Researcher: A phenylalanine on one strand of the target, a MORN repeat variant from Hymenobacter sp. DG25B, meets two helices of our 63-residue starting minibinder.

The target sequence is: MYPLFVCIGLLGSCATLHGQQPAASKPAPNRFDTKGERKGKWQEYFDAHNTQLASQGRYRHGHPIGRWRYYGPQTGLERVERYHWLQPGVLTLTYYHPSGTIAKQGRARIASEPDGIHFYWYGIWRIYNPAGEPIQEEEYVVGKLFSRKAIKKVRK

The starting binder is: MSKKLKSIIEALKNMGYYIDEIIDNSKNEKEILKKIKKKLESPPYFSFIEKQLLKEVEELLKE

Predicted complex (target, then binder):
Amino acid sequence: MYPLFVCIGLLGSCATLHGQQPAASKPAPNRFDTKGERKGKWQEYFDAHNTQLASQGRYRHGHPIGRWRYYGPQTGLERVERYHWLQPGVLTLTYYHPSGTIAKQGRARIASEPDGIHFYWYGIWRIYNPAGEPIQEEEYVVGKLFSRKAIKKVRK
Amino acid sequence: MSKKLKSIIEALKNMGYYIDEIIDNSKNEKEILKKIKKKLESPPYFSFIEKQLLKEVEELLKE
């Protein structure tokens, strides 16, 4: 009966009671565990009526797992974050062209340090044209662009 | 500028946020933090990273 459980019911259920939670049956998405951490499927929306999906994915013990998908307000899929279970703090980021093909992809790191939380791109990132062909590689070292190399066009 | 605030700003810039205007239009670090907090409380779509950064901003604002 702690306020956290009431807050979950009030915050989620306010949207769920009046617009989201049908009489049906199963637990809605957007749930918390007994410690107040997010668990299971989560969906967030741009609008109060839950008609414009902004993001979705899964949590385990308050941490994102698997693939998280992010959508623009007037566009389709813009970004996917893939969390790697055996590499805490490492994710693969994929950004998409408006056409739906991959625009760029590479690795990022979330690191908790004594001086704060750090987020940065690292390693080799590949850049693609709208047709899905790789056109450039970029190397990042702790978020800083270190080098850039064009990928030769394929002919015949 | 404190190390923690610098790391928050760098992370936000790496995520595509335009922070330089906030810095240029603010008189001190507390004002920067308040503006960043407002940006992170109202974005139409949140990632886990933004949620973690908001927690750090809130901790710094507690003094």

Modeller: That is target Phe119, touched by binder Ala11, Asn14 and Met15 in helix 1 and Ile49 in helix 4. Every structure and binding effect here is computed, not measured. Each mutant is built on the template, meaning the best design so far.

Researcher: Suppose I claim that a mutant with p.Lys4Phe, p.Ala11Val and p.Gln52Trp binds about as well as the start. True or false?

Modeller: False; it is predicted to bind far worse. In the template, Lys4 rests on target Asp115, Ala11 on target Phe119 and Gln52 on target Ile117. The mutant has no reliable pose. Added bulk may crowd this stretch, but no single mutation can be blamed.

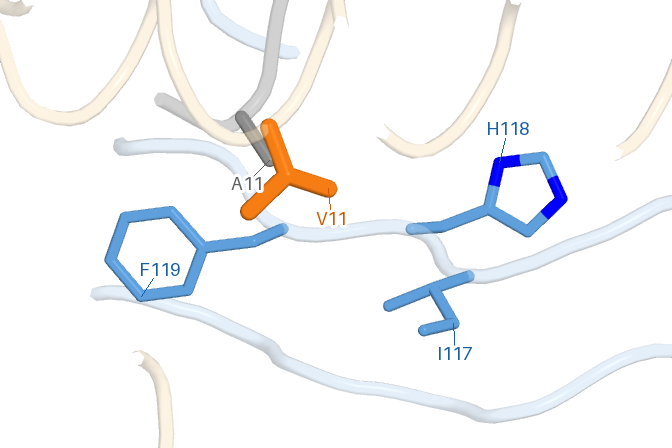
The p.Ala11Val site, with the old side chain gray, the new one orange, and target Ile117, His118 and Phe119 blue. The close-ups each come from a single predicted structure, whose polar contacts are dashed; some don't hold up in repeat predictions, and the text doesn't count them.

Researcher: Is binding preserved, improved or reduced following p.Asn14Gln, p.Pro44Tyr and p.Tyr45His?

Modeller: Improved, in the prediction, so this becomes the template. Asn14 hydrogen-bonds to the backbone of target Phe119; the longer Gln14 bonds to that of target Trp121 and lies against Phe119, Tyr120, Trp121 and Gly143. In the binder's loop, Tyr44 keeps proline's contact with target Phe46 and adds Pro73, while position 45 has no steady partner before or after. Greater reach plausibly helps, though the contributions are not separated.

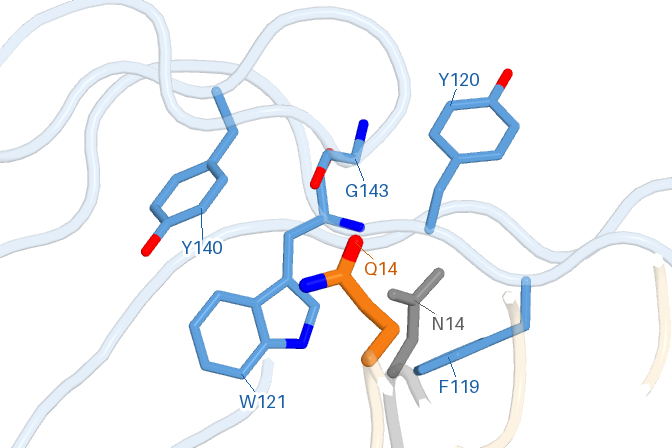
The p.Asn14Gln site with target Phe119, Tyr120, Trp121 and Gly143.

Researcher: Do p.Gln14Lys, p.Tyr44Pro and p.Phe48Leu disrupt association with the target?

Modeller: Yes, predicted association is severely disrupted, with no dependable pose. The mutant gives up Gln14's amide, Tyr44's ring, and the helix 4 ring of Phe48 that sits on target Pro64 and Ile110. Any of these losses could matter.

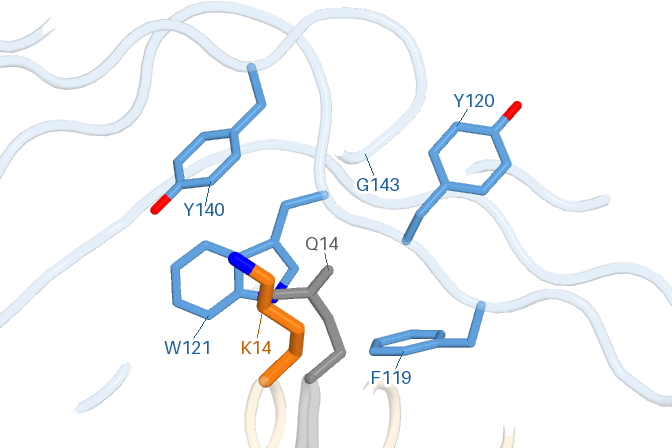
The p.Gln14Lys site beside target Phe119, Tyr120 and Trp121.

Researcher: True or false: a mutant with p.Lys4Asn, p.Tyr44Trp and p.Phe48Leu matches the template?

Modeller: False; modelled binding is far worse. The replaced residues touch target Asp115, Phe46, Pro73, Pro64 and Ile110, and the mutant cannot be placed with confidence. Leu48 recurs from the previous mutant, which casts suspicion on it without isolating it.

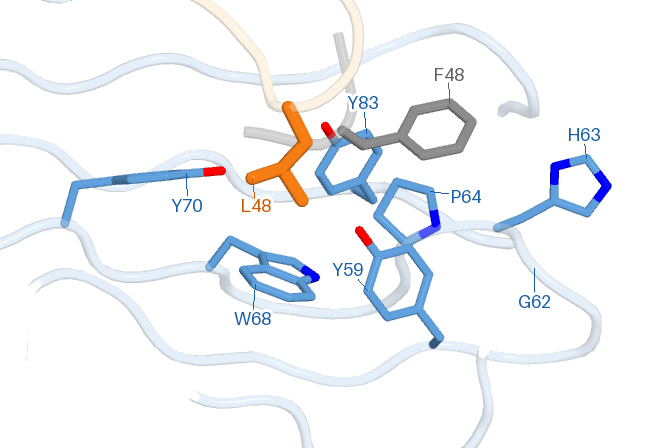
The p.Phe48Leu site among target Tyr59, His63, Pro64 and Tyr83.

Researcher: Does p.Ile49Gln alone preserve, improve or reduce binding?

Modeller: It greatly reduces predicted binding. Like isoleucine, Gln49 touches target Ile110 and Phe119, and it adds a hydrogen bond to target Tyr83. That bond probably cannot repay the cost of taking an amide out of water and setting it against hydrophobic side chains.

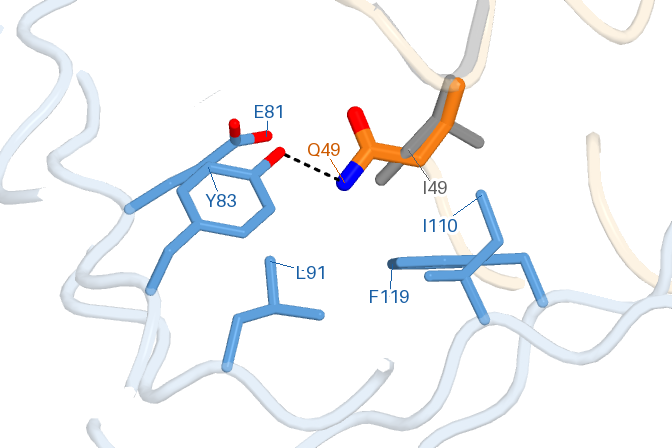
The p.Ile49Gln site with target Tyr83, Ile110 and Phe119.

Researcher: Is association disrupted by p.Glu10Gln, p.Pro43Ala and p.Phe48Glu?

Modeller: Yes, it is predicted to weaken. Gln10 gains target Gly143, but Ala43 loses proline's contact with target Phe46. Glu48 hydrogen-bonds to target Tyr59 and keeps Pro64 while leaving Ile110. The binder shifts, Ser7 loses its bond to the backbone of target Ile117, and Gln14 leaves target Phe119 and Tyr120. A charge may be a poor substitute for the ring at 48.

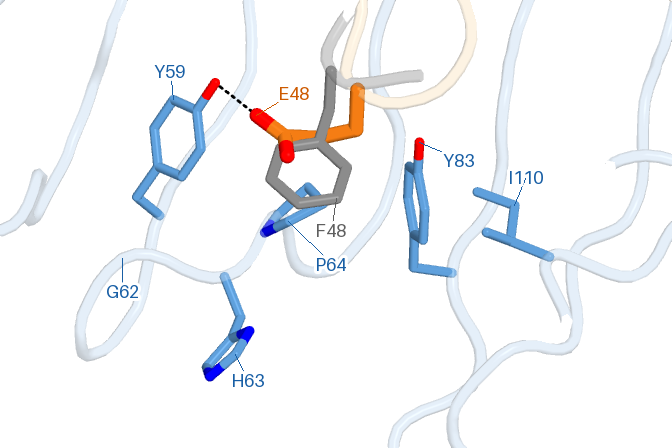
The p.Phe48Glu site near target Tyr59, Pro64 and Ile110.

Researcher: I claim the p.Glu10Tyr mutant and the template bind about equally. Is that true?

Modeller: No, the mutant is expected to bind worse. Glu10, in helix 1, has no steady partner in the template, whereas Tyr10 touches target Gly143 and bonds to the backbone of target Val142. Elsewhere, binder Phe46 loses target Glu44 and Ala54, so a local gain may come at the loop's expense.

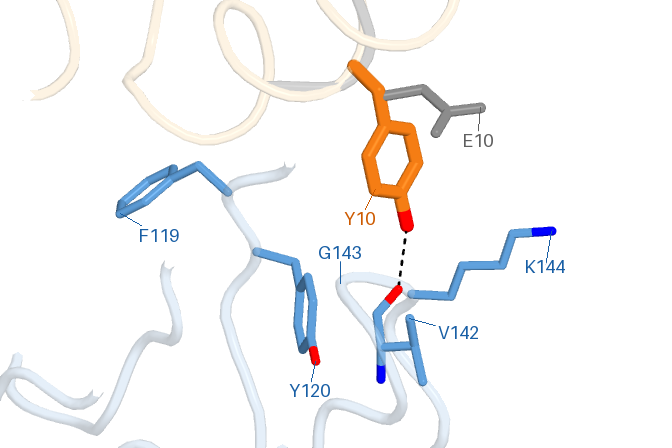
The p.Glu10Tyr site beside target Val142, Gly143 and Lys144.

Researcher: Following p.Phe48Tyr, is binding preserved, improved or reduced?

Modeller: Predicted binding is improved, and Tyr48 joins the template. The ring stays on target Pro64 and Ile110, and the new hydroxyl hydrogen-bonds to target His63. Binder Ala11 also settles against target Phe119. The likely benefit is a polar bond added without sacrificing aromatic packing.

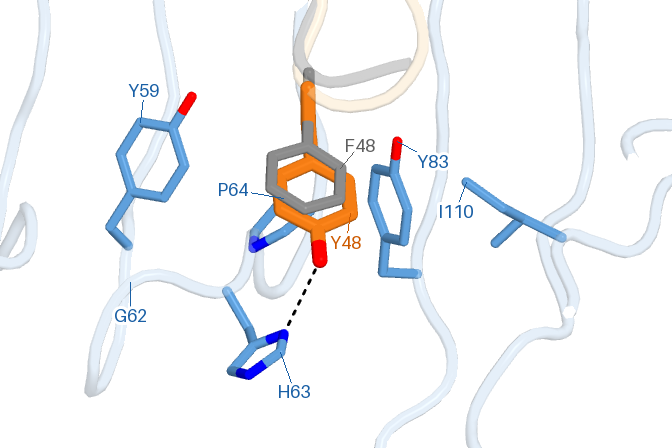
The p.Phe48Tyr site with target His63, Pro64 and Ile110.

Researcher: Do p.Ser7Ile, p.Ala11Leu and p.Tyr48His disrupt association?

Modeller: Yes, severely in the prediction, and no trustworthy pose emerges. Ile7 lacks the hydroxyl that serine can offer the backbone of target Ile117, Leu11 needs more room against target Phe119, and His48 gives target Pro64 a smaller, more polar ring. Each is a possible cause.

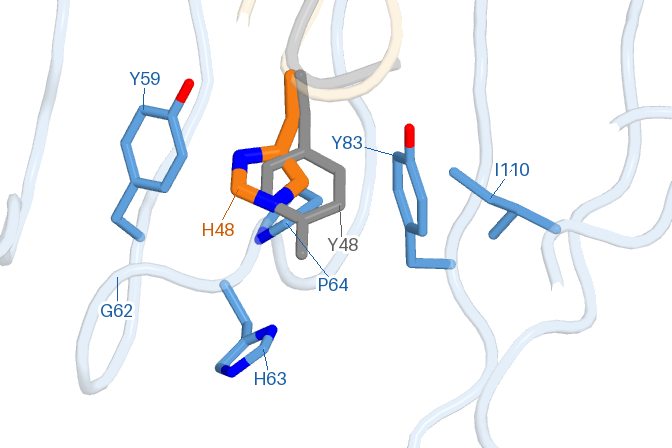
The p.Tyr48His site, with the mutant laid onto the template's pose, near target His63, Pro64 and Ile110.

Researcher: True or false: p.Lys4Arg, p.Ile49Met and p.Lys51Met together leave binding about the same?

Modeller: True, as computed, and the template stays. Arg4 still rests on target Asp115. Met49 keeps target Ile110 and Phe119 and adds Ile117, suggesting that a flexible hydrophobic chain fits. In helix 4, Met51 loses lysine's salt bridge to target Glu44 but also removes a positive charge beside target Arg38, so those effects may cancel.

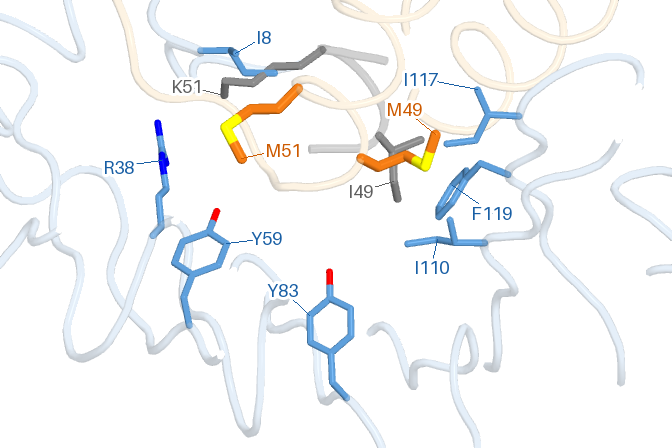
The p.Ile49Met and p.Lys51Met sites with target Arg38, Ile110, Ile117 and Phe119.

Researcher: Is binding preserved, improved or reduced with p.Asp20Asn, p.Pro43Gly and p.Glu59Lys?

Modeller: Improved, by prediction, and all three enter the template. None of these positions, in helix 2, the loop and helix 4 respectively, steadily touches the target before or after. However, binder His45 now bonds to the backbones of target Ala54 and Tyr71, and binder Gln52 reaches target Ile110. Glycine may let the loop settle differently, though the charge changes could also contribute.

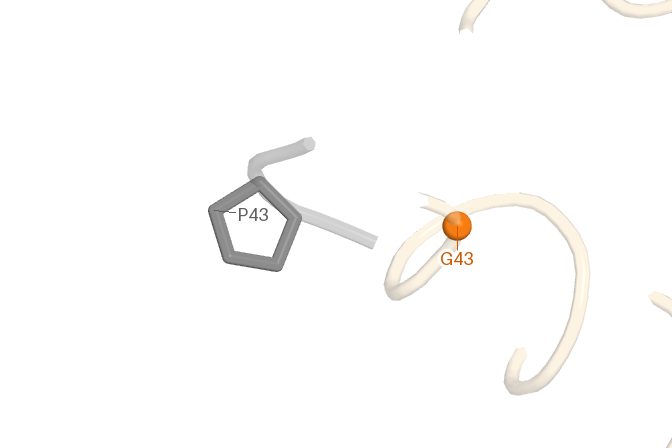
The p.Pro43Gly site, with the unmutated binder laid onto the mutant's pose and no target residue near enough to draw.

Researcher: Would p.Ala11Glu, p.Tyr44Pro and p.Ile49Ser disrupt association?

Modeller: Yes, modelled association is much weaker. Glu11 gains hydrogen bonds to target His118 and the Phe119 backbone. But Pro44 loses target Pro73 and the bond that Tyr44 makes to target Glu78 in this template, and Ser49 loses target Ile110. Binder Ser7 and Gln14 shed contacts too. The new polar bonds apparently fail to compensate.

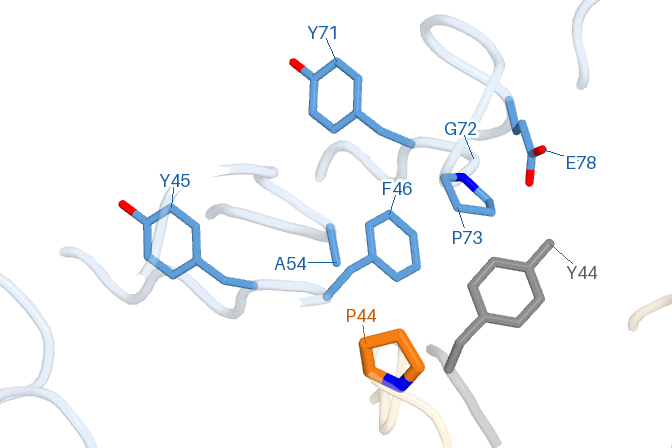
The p.Tyr44Pro site beside target Phe46, Pro73 and Glu78.

Researcher: Say a mutant with p.Ile8Val, p.Ala11Leu and p.Tyr44Lys binds like the template. True or false?

Modeller: False; predicted binding is far worse, and the pose is uncertain. Ile8 only grazes target Ile117, so the likelier causes are leucine crowding target Phe119 or the loss of tyrosine's ring from target Phe46 and Pro73. Neither is isolated.

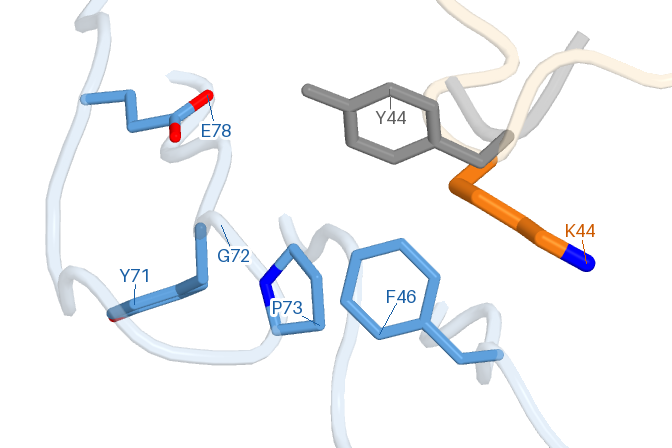
The p.Tyr44Lys site with target Phe46, Pro73 and Glu78.

Researcher: Does p.Ser47His preserve, improve or reduce binding?

Modeller: It sharply reduces computed binding. Loop residue Ser47 lies against target Tyr70. Histidine keeps that contact and bonds to target Arg79, which also gains a salt bridge with binder Glu50. Yet binder His45 loses target Tyr70 and its bonds to the Ala54 and Tyr71 backbones. The larger side chain seems to displace a more valuable neighbour.

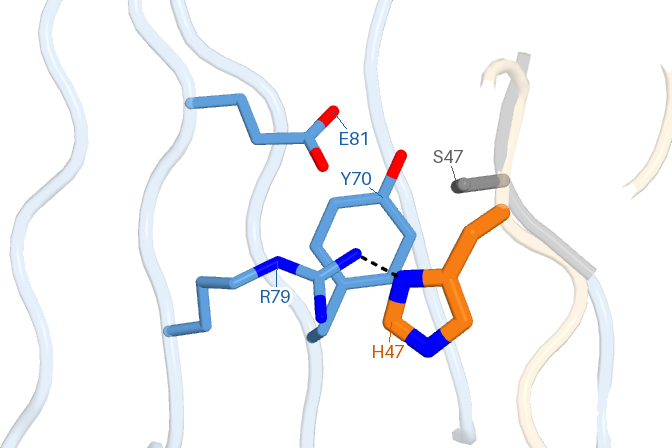
The p.Ser47His site near target Tyr70, Arg79 and Glu81.

Researcher: Does p.Ile49Trp disrupt association?

Modeller: Yes, the predicted loss is large. Trp49 keeps target Ile110, reaches Ile117 and bonds to Tyr83, but gives up isoleucine's contact with Phe119. Binder Ala11 also leaves target Phe119, and Gln14 stops resting on target Trp121. The indole is probably too bulky to let helix 1 sit as before.

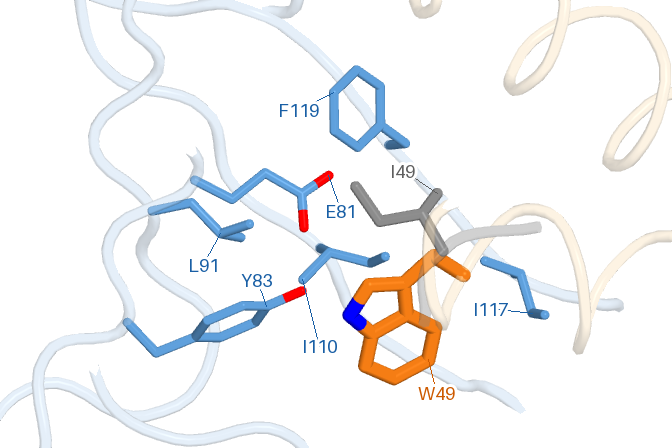
The p.Ile49Trp site among target Tyr83, Ile110, Ile117 and Phe119.

Researcher: True or false: the reversion p.Gln14Asn binds about as well as the template?

Modeller: False; it is predicted to bind worse. One methylene shorter, Asn14 bonds to the backbone of target Phe119 instead of Trp121 and no longer touches Trp121. Binder Tyr48 also loses target Ile110. This suggests that reach matters at position 14.

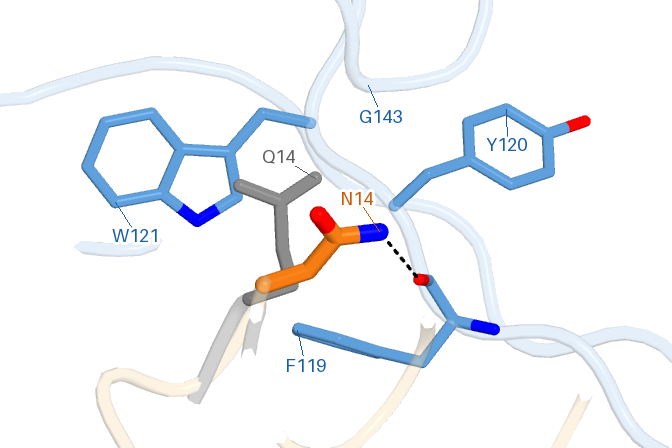
The p.Gln14Asn site with target Phe119, Tyr120 and Trp121.

Researcher: And after p.Gln14Met, is binding preserved, improved or reduced?

Modeller: Preserved, in the model, and the template keeps glutamine. Met14 loses the backbone hydrogen bond but still covers target Phe119, Tyr120 and Trp121, and adds Gly143. Length and packing therefore appear able to stand in for that bond.

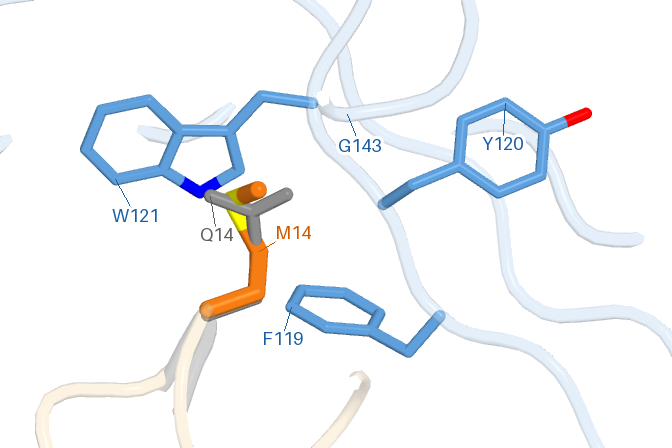
The p.Gln14Met site beside target Phe119, Tyr120, Trp121 and Gly143.

Researcher: Is association disrupted by p.Ala11Val, p.Tyr48Phe and p.Glu56Arg?

Modeller: Yes, heavily, according to the prediction. Val11 hardly meets target Phe119, Phe48 loses target His63 and trades Ile110 for Phe119, and position 56 in helix 4 moves from target Ile117 to His118. The binder shifts, costing Ser7 its backbone bond and Gln14 some packing. The missing hydroxyl probably contributes, but the other mutations may as well.

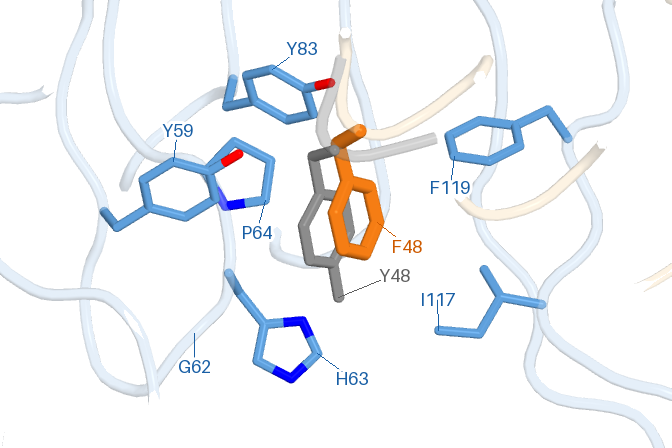
The p.Tyr48Phe site near target His63, Pro64 and Phe119.

Researcher: My claim is that p.Ser7Arg, p.Gln14Glu and p.Tyr44His together match the template. True or false?

Modeller: False; expected binding is far worse. Arg7 keeps a bond to the backbone of target Ile117 and adds a salt bridge to Asp115. Glu14 retains the bond to target Trp121 but loses Phe119, while His44 holds target Phe46 without Pro73 or Glu78. These losses may outweigh the new charge pair.

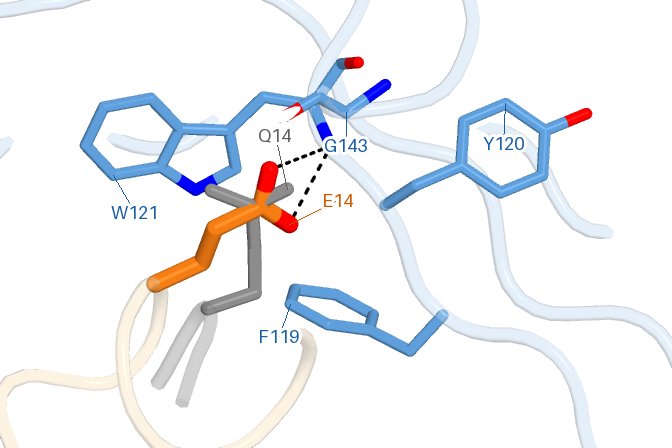
The p.Gln14Glu site with target Phe119, Tyr120 and Trp121.

Researcher: Which design is best overall?

Modeller: The current template, carrying p.Asn14Gln, p.Asp20Asn, p.Pro43Gly, p.Pro44Tyr, p.Tyr45His, p.Phe48Tyr and p.Glu59Lys. It is predicted to bind far better than the start, with a confidently modelled interface.

Its sequence is: MSKKLKSIIEALKQMGYYINEIIDNSKNEKEILKKIKKKLESGYHFSYIEKQLLKEVEKLLKE

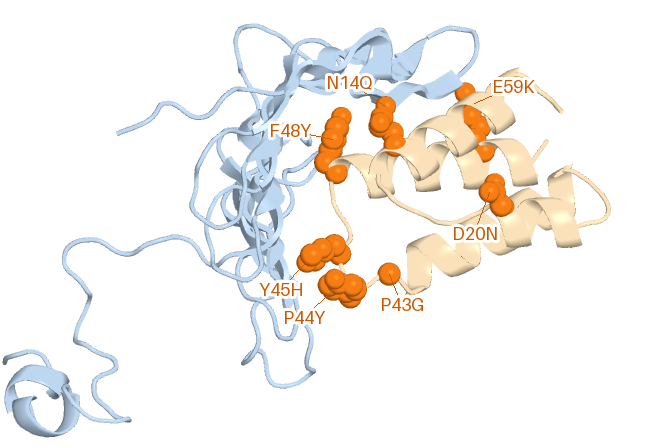
The whole final complex, with the target pale blue, the binder pale orange, and side chains that differ from the start as orange spheres.

Researcher: So what does this target want from a binder?

Modeller: Around target Phe119 and Ile110, the predictions favor a medium-sized hydrophobic residue at binder position 49, isoleucine or perhaps methionine. They favor a long, uncharged glutamine or methionine at 14 to reach target Trp121, and tyrosine at 48 to cover target Pro64 while bonding to His63. In the loop, they favor a small Ser47, which seems to leave His45 free to bond to the target backbone. Ser7, Ala11, Gly43 and Tyr44 also look favored, though that evidence comes only from combined mutations.

They argue against polar or very bulky residues at 49, a shorter chain at 14, tyrosine at 10, histidine at 47 and, less certainly, anything larger than alanine at 11. An added hydrogen bond tends to improve predicted binding only when the existing packing survives.